User: The target is antibiotic biosynthesis monooxygenase from Alphaproteobacteria.

Target sequence: MGVIRLSGTMTCAPHEIDIARAALPEHIRLSRAEPGCLSFDVTETAPGVFAVTESFADRAAFDAHQTRTRASDWWRATGHMPREFTVTEG

Starting nanobody, numbered sequentially along the chain: EVQLLESGGGEVQPGGSLRLSCAASGFTFSTYAMSWYRQAPGKQREWVSTISRSGRTFYAESVKGRFTISRDNAKNTLYLQMSSLRAEDTAVYYCAKAGYPSINIINSDFGIDYWGQGTLVTVKP

The predicted pose of the binder on its target:
Amino acid sequence: MGVIRLSGTMTCAPHEIDIARAALPEHIRLSRAEPGCLSFDVTETAPGVFAVTESFADRAAFDAHQTRTRASDWWRATGHMPREFTVTEG
Amino acid sequence: EVQLLESGGGEVQPGGSLRLSCAASGFTFSTYAMSWYRQAPGKQREWVSTISRSGRTFYAESVKGRFTISRDNAKNTLYLQMSSLRAEDTAVYYCAKAGYPSINIINSDFGIDYWGQGTLVTVKP
């Protein structure tokens, strides 16, 4: 069992960019405050392309993050947007 | 109810080939990453390969260049084409479903929520 790492991208349509940008700061703040969050970074690398990197101390911390995220304002605003993420352990 | 039904296992000579299939039902197959794992007698289950919802593929180092994972979303079927088989490939092979849409699980069984019953592959001496 080891550190859980997530990386990948979320993309959105041009008309949705401001919605994602507006919701993102609070999502980052809340995520970084979660027990077991070791790192949490989201960077817009091109208009409407958001690079995501995350790390969590263990499986339980990662699962708690997924649960909180899916109940959050962030998810309400962005949950429909295409994502491609990869999770590794170790 | 999620079901994953593997088939295609059997006995094969060293250097031979097999194609495994996994028939999936009970979920929207096209939105989830799918994976193959294997468990040799007396060993822990290990990750073999993952394919993303978009078709991006990932392989354990031990099978790179010899195994090819693929999916047919119209038939809700996951495949593993195995070639250049070796004695160390002998194992029960499991089809596995990632628990979250659009999240690929590699080099771990952490995020897997459903497993098939397995199909045995035996590479003869």

Reply: All structures and effects on binding here are computed predictions, presumably reasonable but not measured.

User: Judge the candidate with N104E in the binder's CDR3: does binding to the target drop?

Reply: Yes, it is predicted to drop. N104 hydrogen-bonds to target E84, rests against T86 and pairs with the backbone of F85 and V87. With glutamate there is no reliable placement of the binder, so repulsion from E84 is only an inference. The starting design remains the running best.

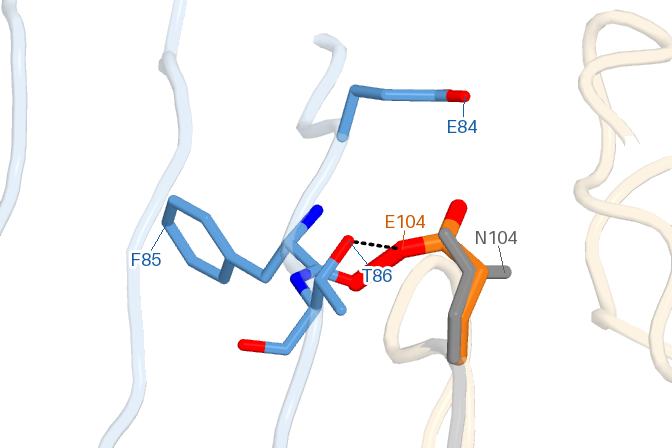
N104E is shown with the old side chain in gray, the new one in orange, and target E84, F85 and T86 in blue. Only one of the repeated predictions is pictured each time, with dashes for its possible hydrogen bonds; only those that persist from model to model count as bonds in the text.

User: Can the S52D candidate, edited in CDR2, out-bind the running best?

Reply: No, it is predicted to fall far short. S52 also hydrogen-bonds to target E84, and aspartate would bring a negative charge beside that acid. This is a plausible cause, though the new complex is too uncertain to show it.

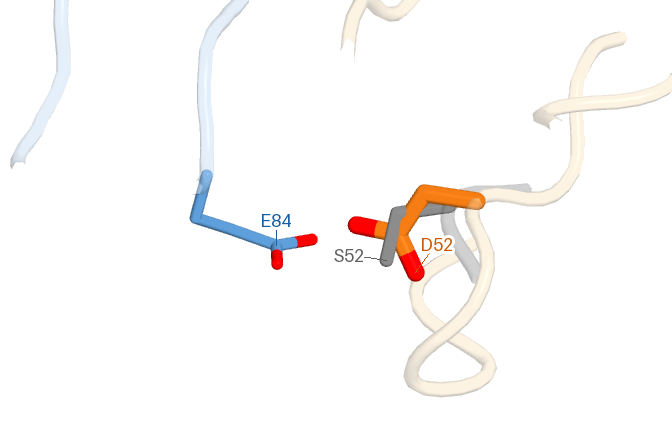
S52D is shown beside target E84.

User: Is binding better after F110S in CDR3, or not?

Reply: Not better; predicted binding is about unchanged. F110 lies against target I4, R59, F62 and V87, whereas serine hydrogen-bonds to E89. Binder I105 gains contact with target V87, and binder I112 a backbone hydrogen bond to R59. Meanwhile, binder S52 and S54 lose their bonds to target E84, and binder D109 its salt bridge to R59. Gains and losses may cancel, and the edit is not kept.

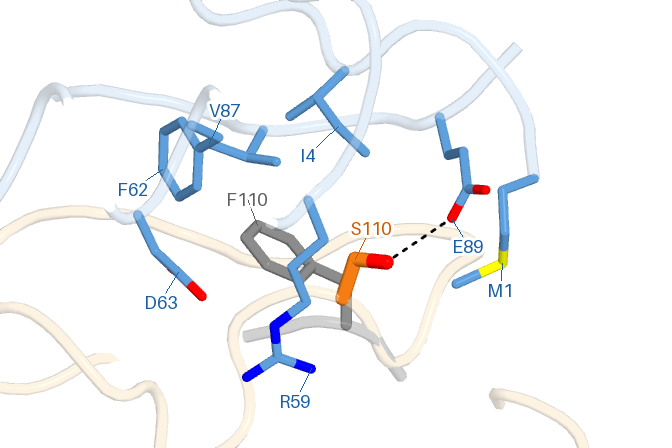
F110S is shown among target I4, R59, F62, V87 and E89.

User: How would S54T in CDR2 change the binder's engagement with the target?

Reply: It leaves modelled engagement essentially unchanged. Serine's hydrogen bond to target E84 gives way to a glancing contact, while binder R53 gains a hydrogen bond to the backbone of target R83, perhaps compensating. S54 stays.

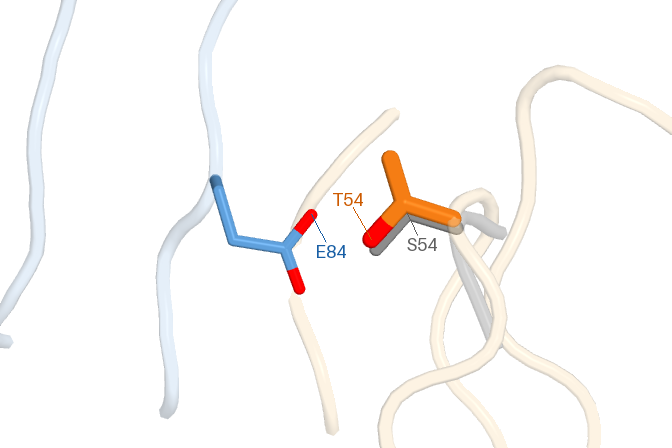
S54T is shown next to target E84.

User: Does N104T help or hurt?

Reply: It helps predicted binding greatly. Threonine keeps the backbone pairing with target F85 and V87 but gives up asparagine's side-chain hydrogen bonds and its contact with T86. Binder I105 now meets target V87, while binder I106 leaves T88. These contacts do not readily explain so large a gain. One possibility is that threonine, being beta-branched, favors the extended backbone that strand pairing needs. This candidate becomes the running best.

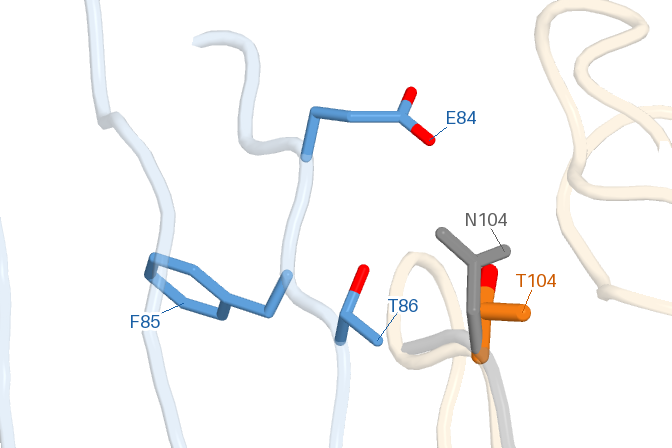
N104T is shown along target E84, F85 and T86.

User: Judge R53D in CDR2, added on top of N104T: does binding drop?

Reply: Yes, the prediction is that it drops. R53 only grazes target R83 and E84, but aspartate puts a like charge close to E84. Binder R56 comes against that glutamate, and binder S102 loses its backbone bond to target F85. Repulsion probably unsettles the pairing, and R53 is retained.

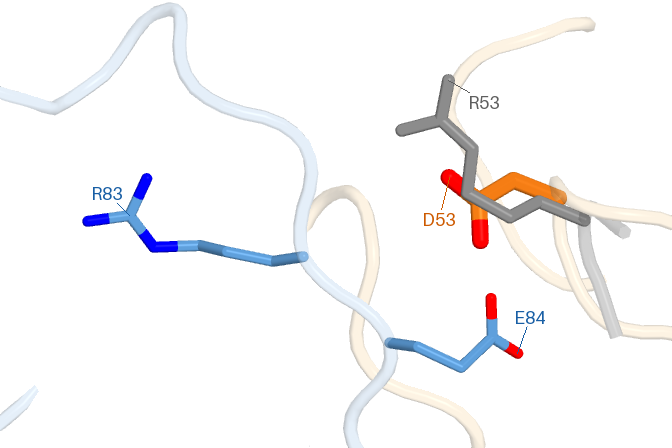
R53D is shown near target R83 and E84.

User: Can the S52Y candidate out-bind the running best?

Reply: No, its computed binding is far weaker. Tyrosine trades serine's hydrogen bond to target E84 for packing against that residue and a hydrogen bond to T86, and binder I106 regains target T88. The contacts look reasonable and leave the large loss unexplained, though the rigid ring may be hard to accommodate.

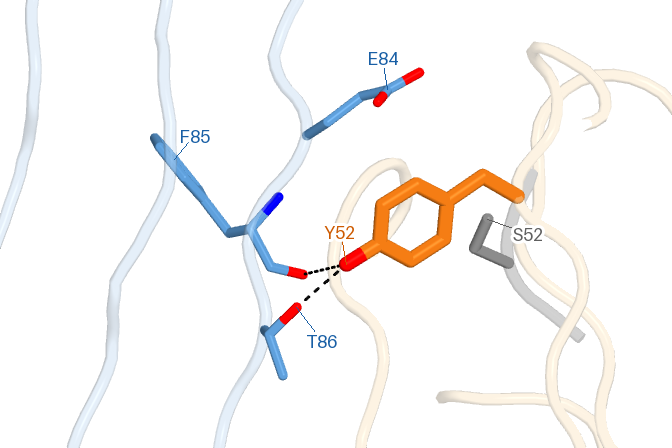
S52Y is shown with target E84, F85 and T86.

User: Is binding better after F110E, or not?

Reply: It's predicted to be much worse. Phenylalanine covers target I4, R59, F62 and V87, while the glutamate candidate has no trustworthy bound arrangement. Serine was tolerated here in the starting design, so losing the ring is unlikely to be the whole cause. More likely, a negative charge is unwelcome on a partly hydrophobic patch near target D63 and E89.

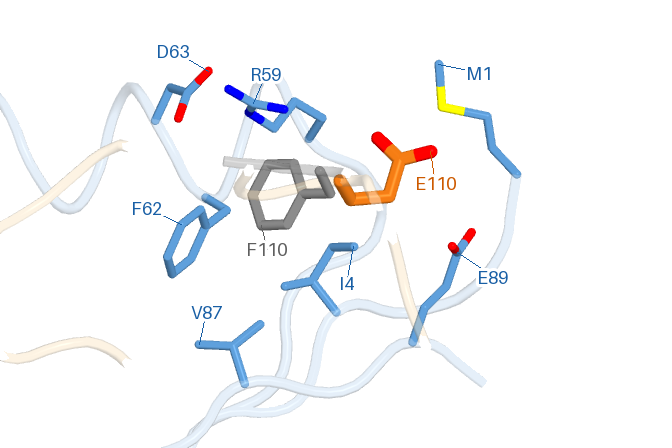
F110E is shown among target I4, R59, F62, D63, V87 and E89.

User: How would F110Y change engagement with the target?

Reply: Expected engagement stays about the same. Tyrosine holds on to target F62 and V87 but not I4 or R59, and binder Y100 slips off F62. The retained ring seems to serve adequately, with no evident benefit from the hydroxyl. The running best still carries only N104T.

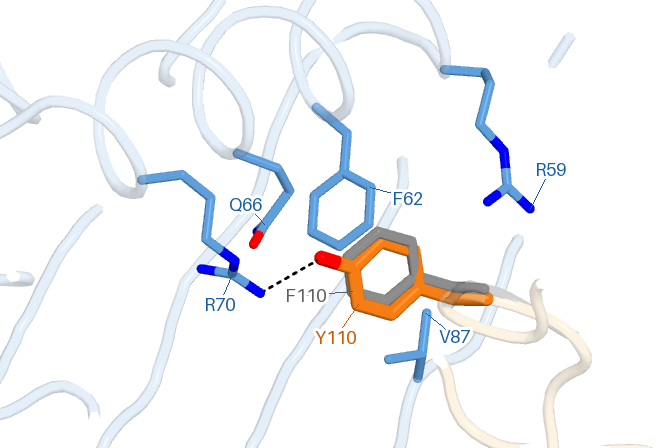
F110Y is shown with the old binder laid onto the new pose, near target R59, F62, Q66, R70 and V87.

User: Does S54L help or hurt?

Reply: It hurts predicted binding. Leucine leans on target E84 where serine hydrogen-bonded to it, and binder R53 gains a bond to the backbone of target R83. Threonine lost the same serine bond without penalty, so the cost may come from setting a larger, wholly nonpolar side chain against a charge.

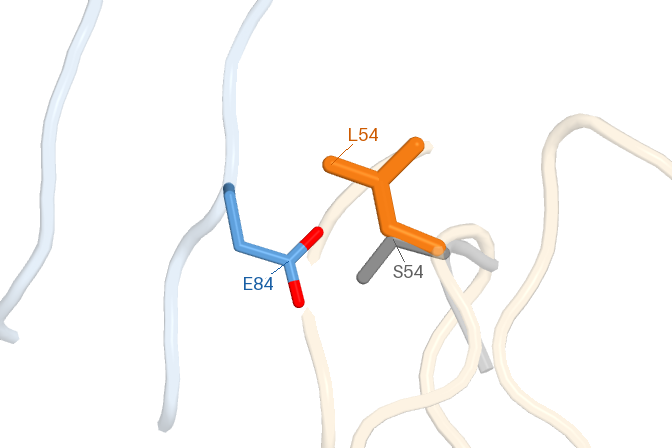
S54L is shown beside target E84.

User: Judge the I103F candidate, edited in CDR3: does binding drop?

Reply: No, it is predicted to hold steady. Phenylalanine keeps isoleucine's contacts with target F85 and V87 and also reaches L6, F62 and Q66, while binder R53 engages target R83 and E84. However, binder Y100 loses its hold on target F62, D63 and Q66, and binder D109 nears the like-charged target E89. The new ring appears largely to take over surface that Y100 already used. I103 stays.

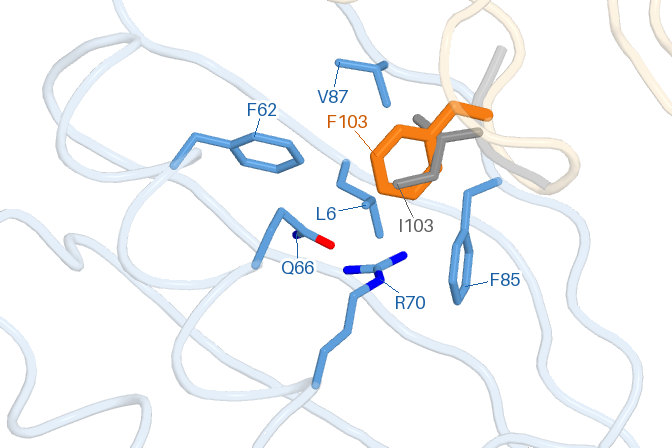
I103F is shown among target L6, F62, Q66, F85 and V87.

User: Can the Y100G candidate, also edited in CDR3, out-bind the running best?

Reply: No, it falls far short in the prediction. In the running best, Y100 sits against target F62 and Q66 and hydrogen-bonds to D63, whereas glycine makes no lasting contact. New packing of binder S108 on target E89, and of binder F110 on D63, does not make up for it. Removing the side chain probably both uncovers the target helix and loosens the loop.

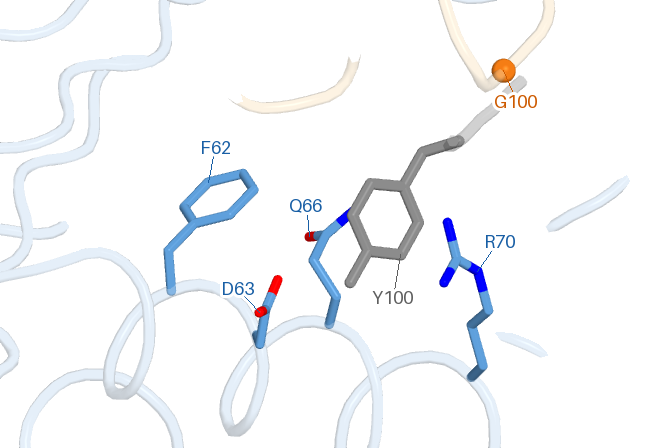
Y100G is shown facing target F62, D63, Q66 and R70.

User: Is binding better after F110W, or not?

Reply: Better, yes, and by a large predicted margin. Tryptophan lets go of target I4, stays against R59, F62 and V87, and adds a hydrogen bond to D63. The indole offers a broad ring together with an NH donor, which may be why it gains where serine and tyrosine only tie.

Shifts elsewhere may contribute too. Binder R53 bonds to the backbone of target R83 and forms a salt bridge with E84, as binder S52 and S54 lose their bonds to that glutamate. Binder I106 regains target T88, and binder Y100 leaves F62. The running best now carries N104T and F110W.

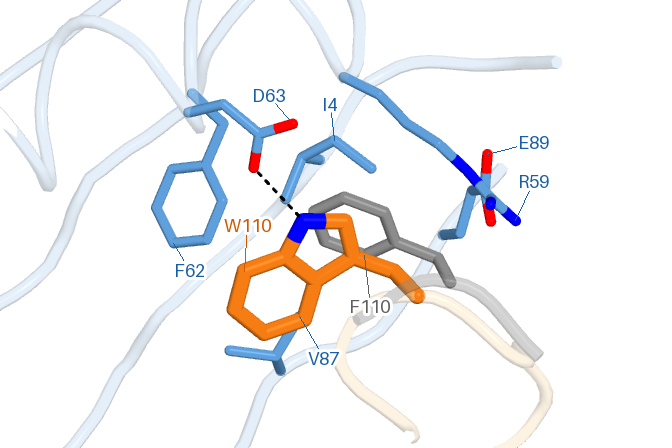
F110W is shown among target I4, R59, F62, D63 and V87.

User: How would S102D in CDR3 change engagement with the target?

Reply: It leaves computed engagement about where it was. Like serine, aspartate rests on target R83 and pairs with the backbone of F85, and it adds a salt bridge to R70. The cost of stripping water from the charges may offset that attraction. The edit is not carried forward.

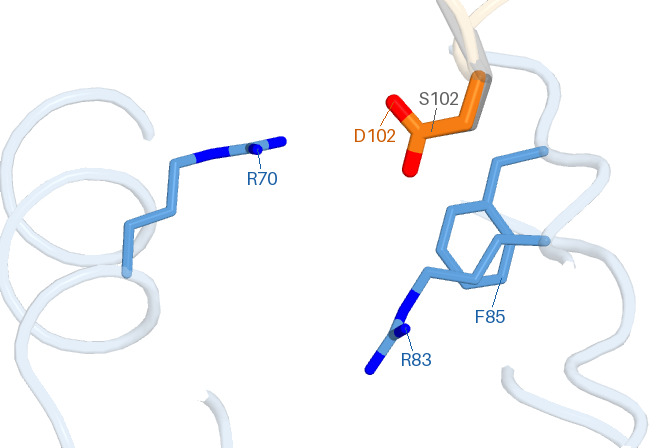
S102D is shown with target R70, R83 and F85.

User: Does S52K help or hurt?

Reply: Neither, according to the prediction. In this running best, S52 only brushes target E84. Lysine hydrogen-bonds to target T86, while binder T104 loses the contact it now has with that residue. A flexible, positive side chain may fit more easily than aspartate or tyrosine, although those edits were made while S52 still bonded to E84. Serine stays.

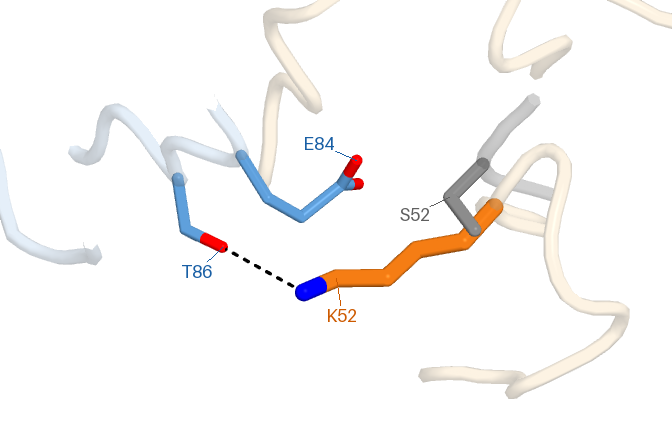
S52K is shown near target E84 and T86.

User: Judge the I103L candidate: does binding drop?

Reply: Yes, modelled binding drops. Isoleucine nestles against target F85 and V87, but leucine only skims R83 and F85, and the binder shifts. Binder R53 loses its bonds to target R83 and E84, and binder S102 its packing on R83. Instead, binder R56 forms a salt bridge with E84, and binder Y100 meets target W75. Since phenylalanine was tolerated earlier, what seems to matter is a shape that covers both F85 and V87.

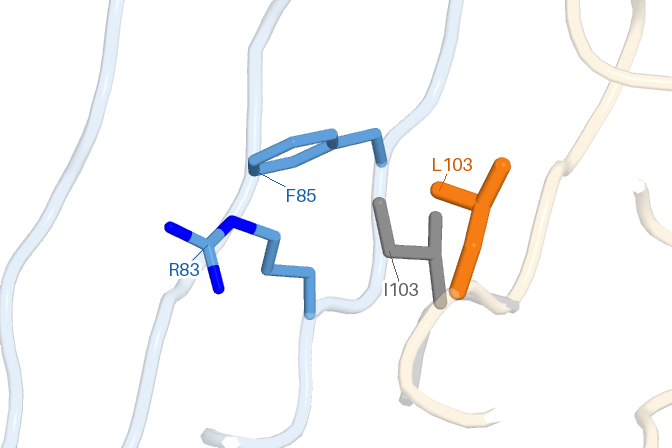
I103L is shown with the old binder laid onto the new pose, beside target R83 and F85.

User: Which design is best overall?

Reply: The nanobody with N104T and F110W, which is predicted to bind far better than the starting design.

Final sequence: EVQLLESGGGEVQPGGSLRLSCAASGFTFSTYAMSWYRQAPGKQREWVSTISRSGRTFYAESVKGRFTISRDNAKNTLYLQMSSLRAEDTAVYYCAKAGYPSITIINSDWGIDYWGQGTLVTVKP

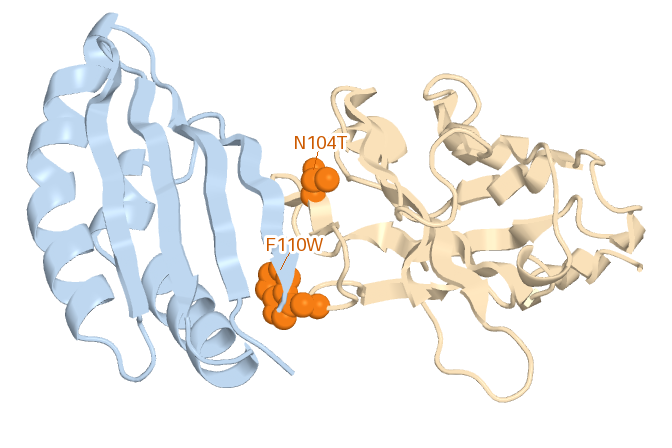
The whole final complex is shown with the target in pale blue, the binder in pale orange, and the N104T and F110W side chains as orange spheres.

User: What does this target want from a binder?

Reply: The predictions favor a CDR3 that pairs with the target strand at F85 and V87, through the backbone of binder positions 102, 104 and 106. Threonine is preferred at 104, serine or aspartate serves at 102, and isoleucine at 106 covers target T86 and T88. Position 103 does best with a hydrophobic side chain that reaches both F85 and V87.

Against the target helix, they favor keeping binder Y100, which ends up on R70, and placing tryptophan at 110 to combine packing with a hydrogen bond to target D63. Polar contacts complete the interface: binder R53 with target R83 and E84, binder S108 with target E89, and binder D109 with target R59.

They disfavor acidic side chains at binder 52, 53 and 104, all near target E84, and at 110. Tyrosine at 52, leucine at 54 or 103, and glycine at 100 also weaken predicted binding. An added contact is not enough in itself, so each edit is best judged by what the whole interface gains and gives up.